The target is an HTH cro/C1-type domain-containing protein from Bdellovibrio.

Target sequence: MRITGASQLAEEVRKIRKEQGITSEKLGQYADLSRYAVLNFENQKSDIKLSTLLKILKLCNIEIYIKVKSK

Starting antibody Fv, each chain numbered sequentially: VH: QVQLVESGPEMRKPGESLKISCKTSGYKFTDYSTAWVRQLPGKGLQWMGIIDPELSIKRYHPSVQGHVTMSTDSSLTTAYLQWSSLKASDTGIYYCARELNEYSILSGFDSWGQGTLVTVSS VL: DIQLTQSPDSLAVSLGERATINCKSSQSLYYKLLNRNFLAWYQHKSGQPPKLLFFWASTRASGVSDRFSGSGSGTDFTLTIDNLQAEDVALYYCQHYYLLEINFGQGTKLEIK

Modelled complex:
């Protein structure tokens, strides 16, 4: 999937988390975040550190790729 | 070649501390999570927890939460399992295992240590 | 929590015959976006570490004989061993990855009849 912005990424993360049955409380427990911090990220009410995003992605079984644009 | 080599057998009394190790080689340690799985006498395999050395994510099975601690030393490519106060019910065989790269928790443990026998008795 | 129940607890099968081991999950292990079931199978022989047989229910791990097959989806999964050999005597476990938890079934002991 091509990501075009932070709101789109946050919405996809929320969708994928919910489809796996992972609650915001359980995700927060393992990411060292409150469940409200998880929800604020997913609703784009706050920025998060890149390291926090990487924890969320790993816990939700999400891979991201970097592609260099060709000409 | 991928190898996980655990520390040798341990004998302890209840209330004593213990730290066992899982030395890894043949792969980039920080790319993989390491799990701990035990087999208590007369029981099957029980997952105890998994640790991600890069992101410092630790997940424990509820039955051992607060009783054991997992840690890693990336410079030594080593994972650790530690008790501050052993119980007789901790007697068993303890395995470390590597999770498959790029699949997080979605796949199995493809490489295992040989097992560490821990005996806790008066 | 998700429970994995294996059946039978033990079985004896004649050499050259087929062994069938079932694993039932209390909740579906199917993840629609990846079209994957989050289930693995292991062989555990006495005096050896466990050996991964299958992941994603039916994907064969490296070095696993084609006499073994994994199948099933959702809540019901099967490990099948065709042309049973003496070397297949072991405990067999299913394992799930769901809700950020990892658990094993109780195990199935396979013996030669």
């Amino acid at each position: 999937m091509r990501i075009t912005g932070a709101s789109q990424l946050a919405e996809e993360v929320r969708k994928i988390r919910k489809e796996q049955g992972i609650t915001s409380e359980k995700l927060g427990q393992y990411a060292d975040l409150s469940r409200y911090a998880v929800l604020n990220f997913e609703n784009q009410k706050s920025d998060i550190k890149l390291s926090t995003l990487l924890k969320i992605l790993k816990l939700c079984n999400i891979e991201i790729y970097i592609k260099v644009k060709s000409k | 070649q991928v190898q996980l080599v655990e520390s040798g057998p341990e004998m302890r009394k209840p209330g004593e501390s213990l730290k066992i190790s899982c030395k890894t080689s043949g792969y980039k340690f920080t790319d993989y999570s390491t799990a701990w799985v035990r087999q208590l006498p007369g029981k099957g395999l029980q997952w105890m927890g998994i640790i991600d050395p890069e992101l410092s994510i630790k997940r424990y099975h509820p039955s051992v939460q607060g009783h054991v601690t997992m840690s890693t030393d990336s410079s030594l490519t080593t994972a650790y399992l530690q008790w501050s106060s052993l119980k007789a019910s901790d007697t068993g065989i303890y395995y470390c295992a590597r999770e498959l790269n790029e699949y997080s928790i979605l796949s199995g443990f493809d490489s295992w240590g040989q097992g560490t026998l821990v005996t806790v008795s008066s | 929590d998700i429970q994995l129940t294996q059946s039978p607890d033990s079985l004896a099968v004649s050499l050259g015959e087929r062994a069938t081991i079932n694993c039932k999950s209390s909740q579906s292990l199917y993840y629609k976006l990846l079209n994957r079931n989050f289930l693995a199978w292991y062989q555990h022989k006495s005096g050896q570490p466990p050996k991964l047989l299958f992941f994603w229910a039916s994907t064969r791990a490296s070095g696993v004989s084609d006499r073994f097959s994994g199948s099933g989806s959702g809540t019901d999964f099967t490990l099948t061993i065709d042309n049973l050999q003496a070397e297949d005597v072991a405990l067999y476990y299913c394992q799930h990855y769901y809700l950020l938890e990892i658990n094993f079934g109780q195990g199935t002991k396979l013996e030669i009849k």

All structures and binding changes are computed predictions, not measurements.

## Step 1

Heavy S33T + heavy Y103P + light L33E alters a serine grazing target K58, a tyrosine without steady contact, and a leucine lying against target I16 and E19. Relative to the parent sequence, here the starting design, this variant is predicted to bind worse. No reliable pose emerges. Glutamate may repel target E19, or proline may distort CDR-H3.

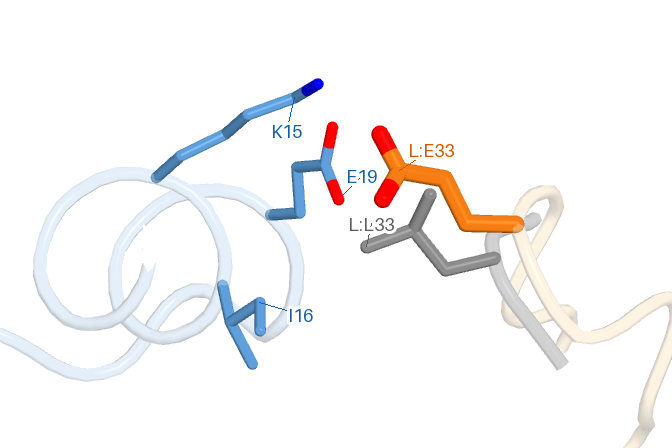
Light L33E overlaid on the parent pose near target K15, I16 and E19, with the old side chain gray, the new one orange and the target blue. Throughout, dashed lines are the polar contacts of just the one model drawn; a bond that most other predictions lack is treated as absent in the text.

## Step 2

Heavy I57L + heavy L106N replaces a CDR-H2 isoleucine resting on target K55, K58 and L59, and a CDR-H3 leucine touching target N61. In this variant, the interaction is predicted to be roughly preserved. Heavy L57 covers the same helical patch, and heavy N106 hydrogen-bonds to target N61. Both sites seem tolerant of these replacements, but neither is kept.

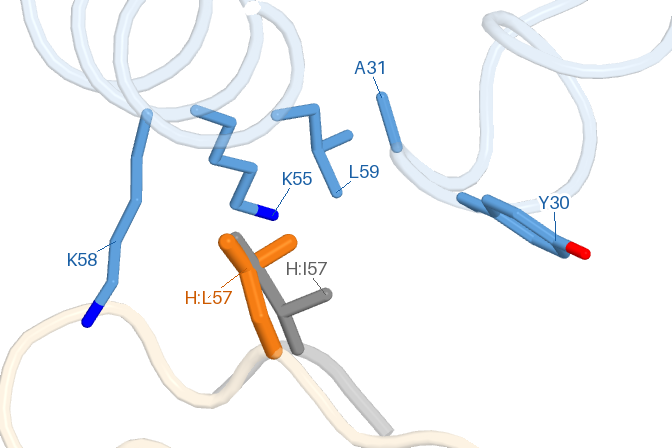
Heavy I57L with target Y30, K55, K58 and L59.

## Step 3

Heavy L55I + light E101W changes a leucine against target L54, K55 and K58, and a glutamate salt-bridged to target K26. Following these replacements, the target is expected to be bound less well. The pose is uncertain. Tryptophan cannot retain the charge pair, a plausible cause, although isoleucine's branching may also fit the helix poorly.

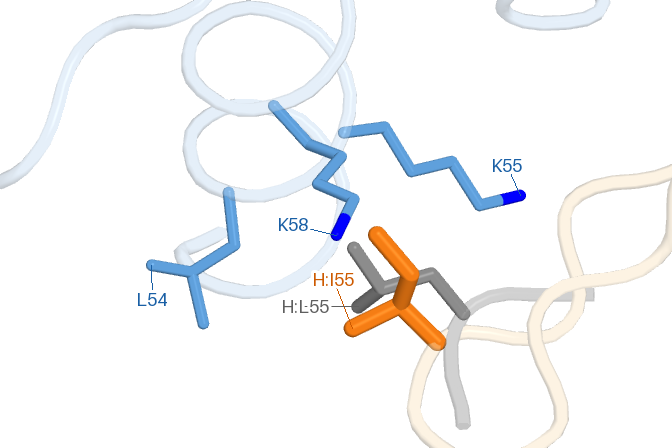
Heavy L55I with target L54, K55 and K58.

## Step 4

Heavy I57D + heavy E102K + heavy I105L alters the isoleucine on target K55, K58 and L59, a glutamate lacking steady contact, and an isoleucine against target N61. Relative to the parent sequence, the variant is predicted to bind worse. It has no dependable pose. Despite the nearby lysines, aspartate may be a poor match for a patch formed by their hydrocarbon stems and a leucine. The charge reversal at heavy 102 could also contribute.

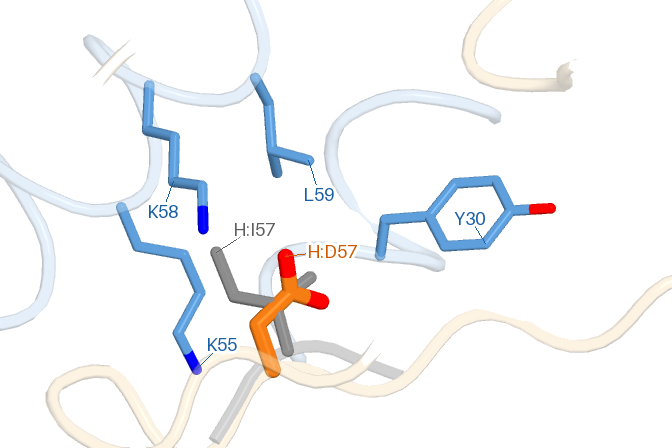
Heavy I57D with target K55, K58 and L59.

## Step 5

Heavy Y103T + light L99N replaces a tyrosine with no steady contact and a CDR-L3 leucine against target G21. In this variant, the predicted interaction is greatly strengthened, and it becomes the parent sequence.

Light N99 hydrogen-bonds to the backbone of target T23 and lies against target K26. Light E101 gains packing with target K26 and Y30, and the heavy Y60 backbone hydrogen-bonds to target Y30. An amide that satisfies exposed loop backbone is the likely explanation, though heavy T103, still without steady contact, may help indirectly.

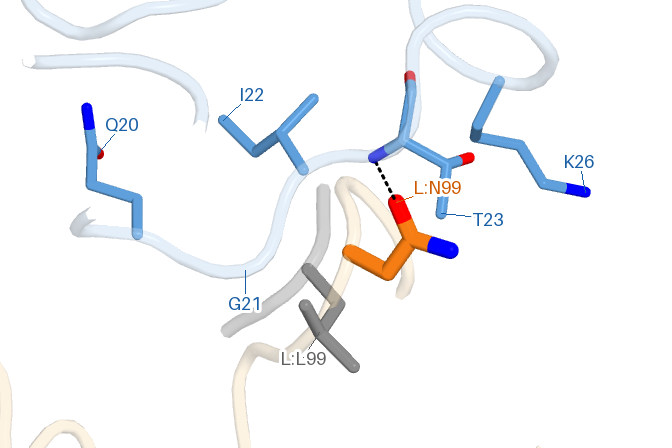
Light L99N with target G21, I22, T23 and K26.

## Step 6

Light N99F + light L100Y replaces that asparagine and a leucine nestled among target I22, K26, L27, Y30 and L59. Following these replacements, the target is expected to be bound far worse. No pose is reliable. Phenylalanine cannot make the side-chain hydrogen bond, and tyrosine may crowd the largely hydrophobic site next door.

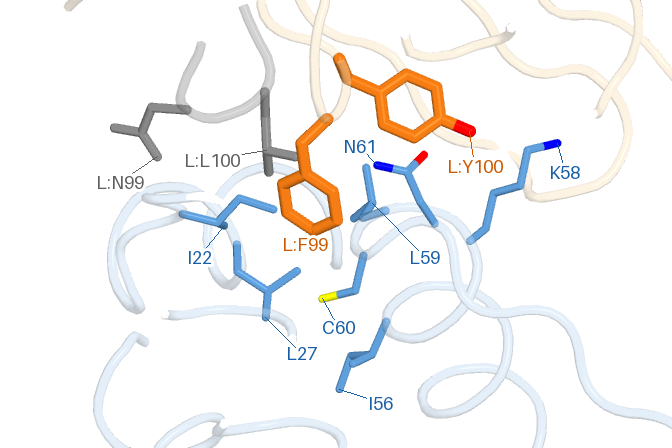
Light N99F + light L100Y overlaid on the parent pose near target I22, L27, K58 and L59.

## Step 7

Light Y31N replaces a CDR-L1 tyrosine that rests on target Q20 and hydrogen-bonds to its backbone. Relative to the parent sequence, this variant is predicted to bind about the same and is not retained. Asparagine only brushes target Q20, suggesting that the ring and its hydrogen bond add little net benefit.

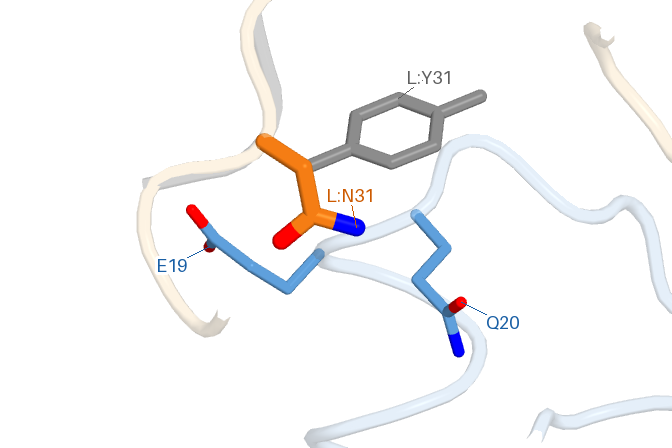
Light Y31N with target E19 and Q20.

## Step 8

Light N35Q + light N99T alters an asparagine without steady contact and the one bonded to target T23. In this variant, the predicted interaction is greatly weakened. The pose is unresolved. Threonine is polar but may be too short to reproduce the amide's bond, and glutamine could disturb CDR-L1.

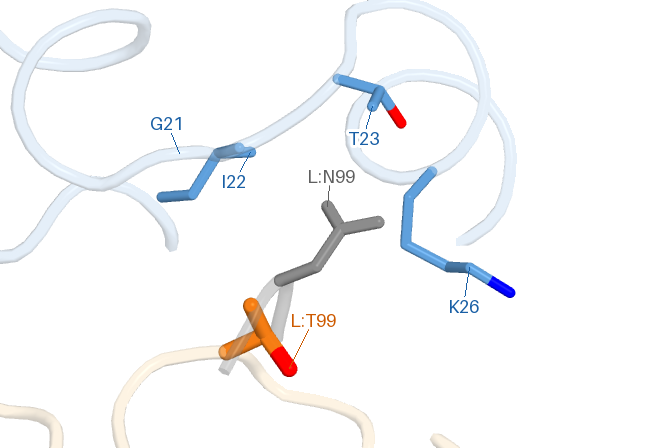
Light N99T overlaid on the parent pose near target G21, T23 and K26.

## Step 9

Light K32N + light N99W replaces a lysine that touches target E19 and hydrogen-bonds to it through its own backbone, along with the asparagine at target T23. Following these replacements, the target is expected to be bound much more weakly. No trustworthy pose results. Tryptophan is probably too bulky for the amide's place, and removing positive charge beside target E19 may add to the loss.

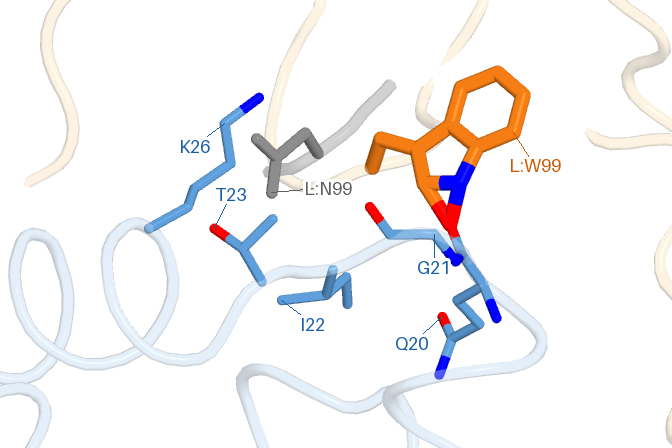
Light N99W with target G21, I22, T23 and K26.

## Step 10

Heavy D52E + light Y31N + light Y98F alters an aspartate salt-bridged to target K58, the tyrosine on target Q20, and a tyrosine grazing target G21. Relative to the parent sequence, this variant is predicted to bind better, and it is carried forward.

Heavy E52 lies along target K58, light N31 rests on target Q20, and light F98 still only grazes target G21. Heavy I105 gains contact with target N61, as does light L33 with target Q20. Because light Y31N alone appears neutral, the gain plausibly involves glutamate's longer reach or the lost hydroxyl at light 98, but the contacts do not settle this.

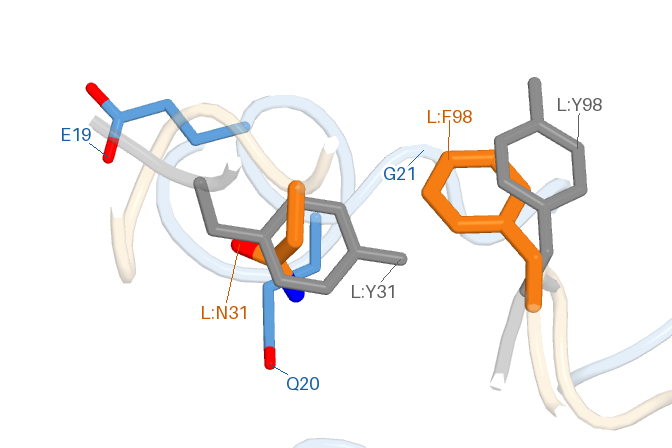
Light Y31N + light Y98F with target E19, Q20 and G21.

## Step 11

Light L34Y replaces a leucine at the fringe of target Q20. In this variant, the predicted interaction is strengthened, giving a new parent sequence. Tyrosine only brushes target Q20 and N61, while light N99 gains packing against target T23 and light L33 leaves target I16. These small shifts do not clearly explain the gain, which may be indirect.

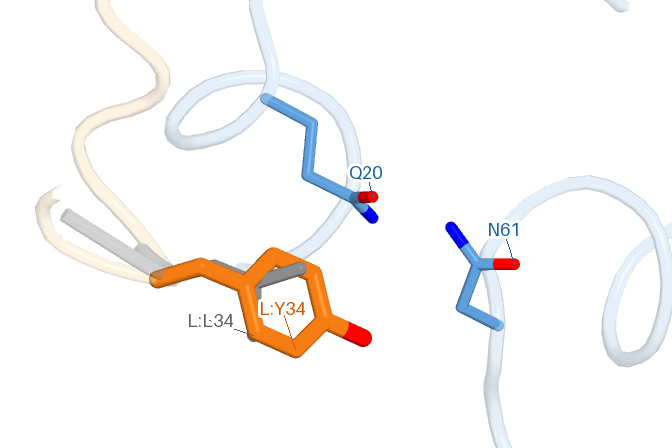
Light L34Y with target Q20 and N61.

## Step 12

Heavy I57Q + light N99L replaces the isoleucine on target K55, K58 and L59, and the asparagine now hydrogen-bonded to both backbone and side chain of target T23. Following these replacements, the target is expected to be bound far worse. There is no reliable pose. Restoring leucine removes those bonds, while glutamine puts a polar group on a nonpolar patch, and either could be responsible.

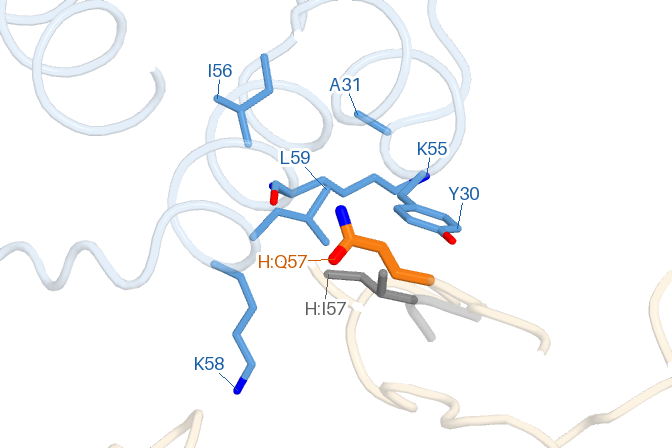
Heavy I57Q with target Y30, K55, K58 and L59.

## Step 13

Heavy R59G + light L33Y replaces an arginine lying against target Y30 and a leucine on target E19 and Q20. Relative to the parent sequence, the variant is predicted to bind far worse.

Light Y33 reaches target I16 and hydrogen-bonds to target E19, and light Y34 bonds to the backbone of target N61. However, glycine scarcely meets target Y30, heavy E52 loses its packing and salt bridge with target K58, and light K32 loses its backbone bond to target E19. The new contacts apparently cannot offset these losses.

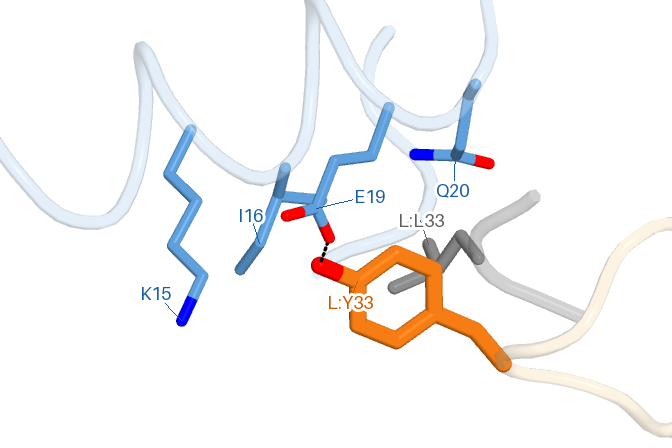
Light L33Y with target I16, E19 and Q20.

## Step 14

Light Y34V + light N99A shrinks the tyrosine near target Q20 and N61 and the asparagine at target T23 and K26. In this variant, the predicted interaction is greatly weakened. Valine makes no steady contact, and alanine rests on target G21 without the bonds to T23. The heavy E52 salt bridge and light K32 backbone bond also disappear, suggesting a wider loosening of the interface.

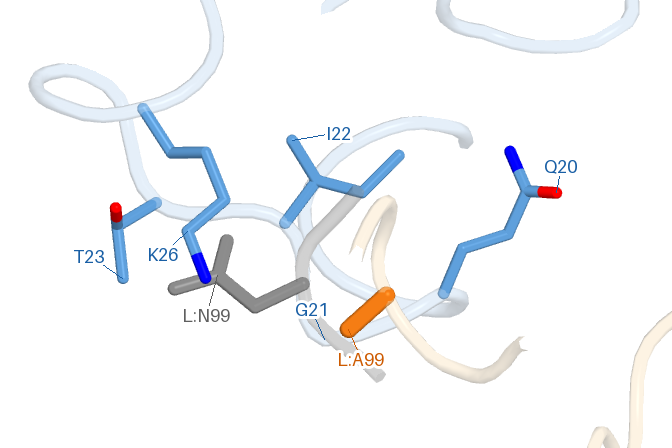
Light N99A with target G21, T23 and K26.

## Step 15

Heavy I105V shortens the isoleucine against target N61. Following this replacement, the target is expected to be bound about as well as by the parent sequence, which is retained. Valine makes no steady contact, so this packing seems dispensable.

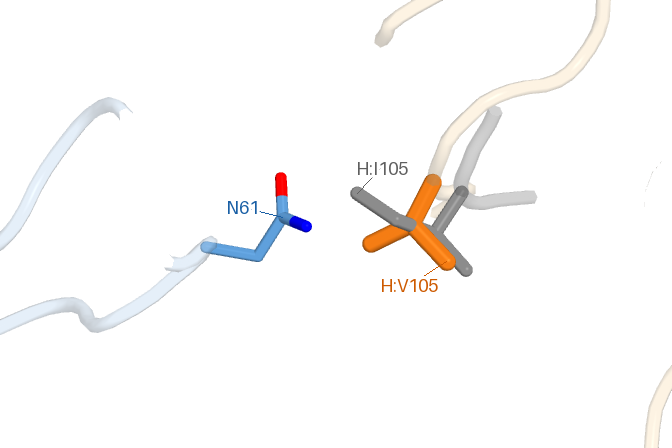
Heavy I105V with target N61.

## What the predictions favor

The best design comes from step 11 and is predicted to bind far better than the starting design, with a confidently modelled interface. It carries heavy D52E + Y103T and light Y31N + L34Y + Y98F + L99N.

Final sequence: VH: QVQLVESGPEMRKPGESLKISCKTSGYKFTDYSTAWVRQLPGKGLQWMGIIEPELSIKRYHPSVQGHVTMSTDSSLTTAYLQWSSLKASDTGIYYCARELNETSILSGFDSWGQGTLVTVSS VL: DIQLTQSPDSLAVSLGERATINCKSSQSLYNKLYNRNFLAWYQHKSGQPPKLLFFWASTRASGVSDRFSGSGSGTDFTLTIDNLQAEDVALYYCQHYFNLEINFGQGTKLEIK

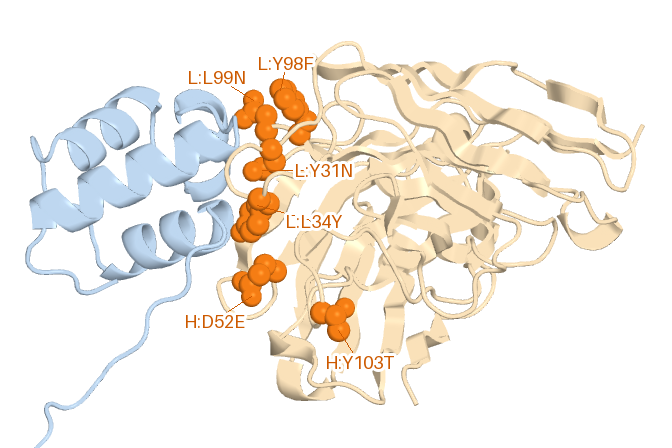
The whole final complex, with the target pale blue, the binder pale orange and the changed side chains as orange spheres.

The predictions favor asparagine at light 99, hydrogen-bonded to target T23. Every variant that replaces it fares far worse, although each carries another replacement too. They also favor aliphatic side chains at heavy 55 and 57 against the target L54–L59 helix, and leucine at light 100 among target I22, Y30 and L59.

Around this core, the favored design pairs acids with lysines: heavy E52 and E54 with target K58, and light E101 with target K26. Heavy R59 covers target Y30, and light K32 and L33 meet target E19. Tyrosine outperforms leucine at light 34, while light 31 and heavy 105 tolerate smaller residues.

With the caution that these replacements appear only in combinations, the predictions argue against polar residues at heavy 57, glycine at heavy 59, an acid at light 33, and aromatic rings at light 99–101.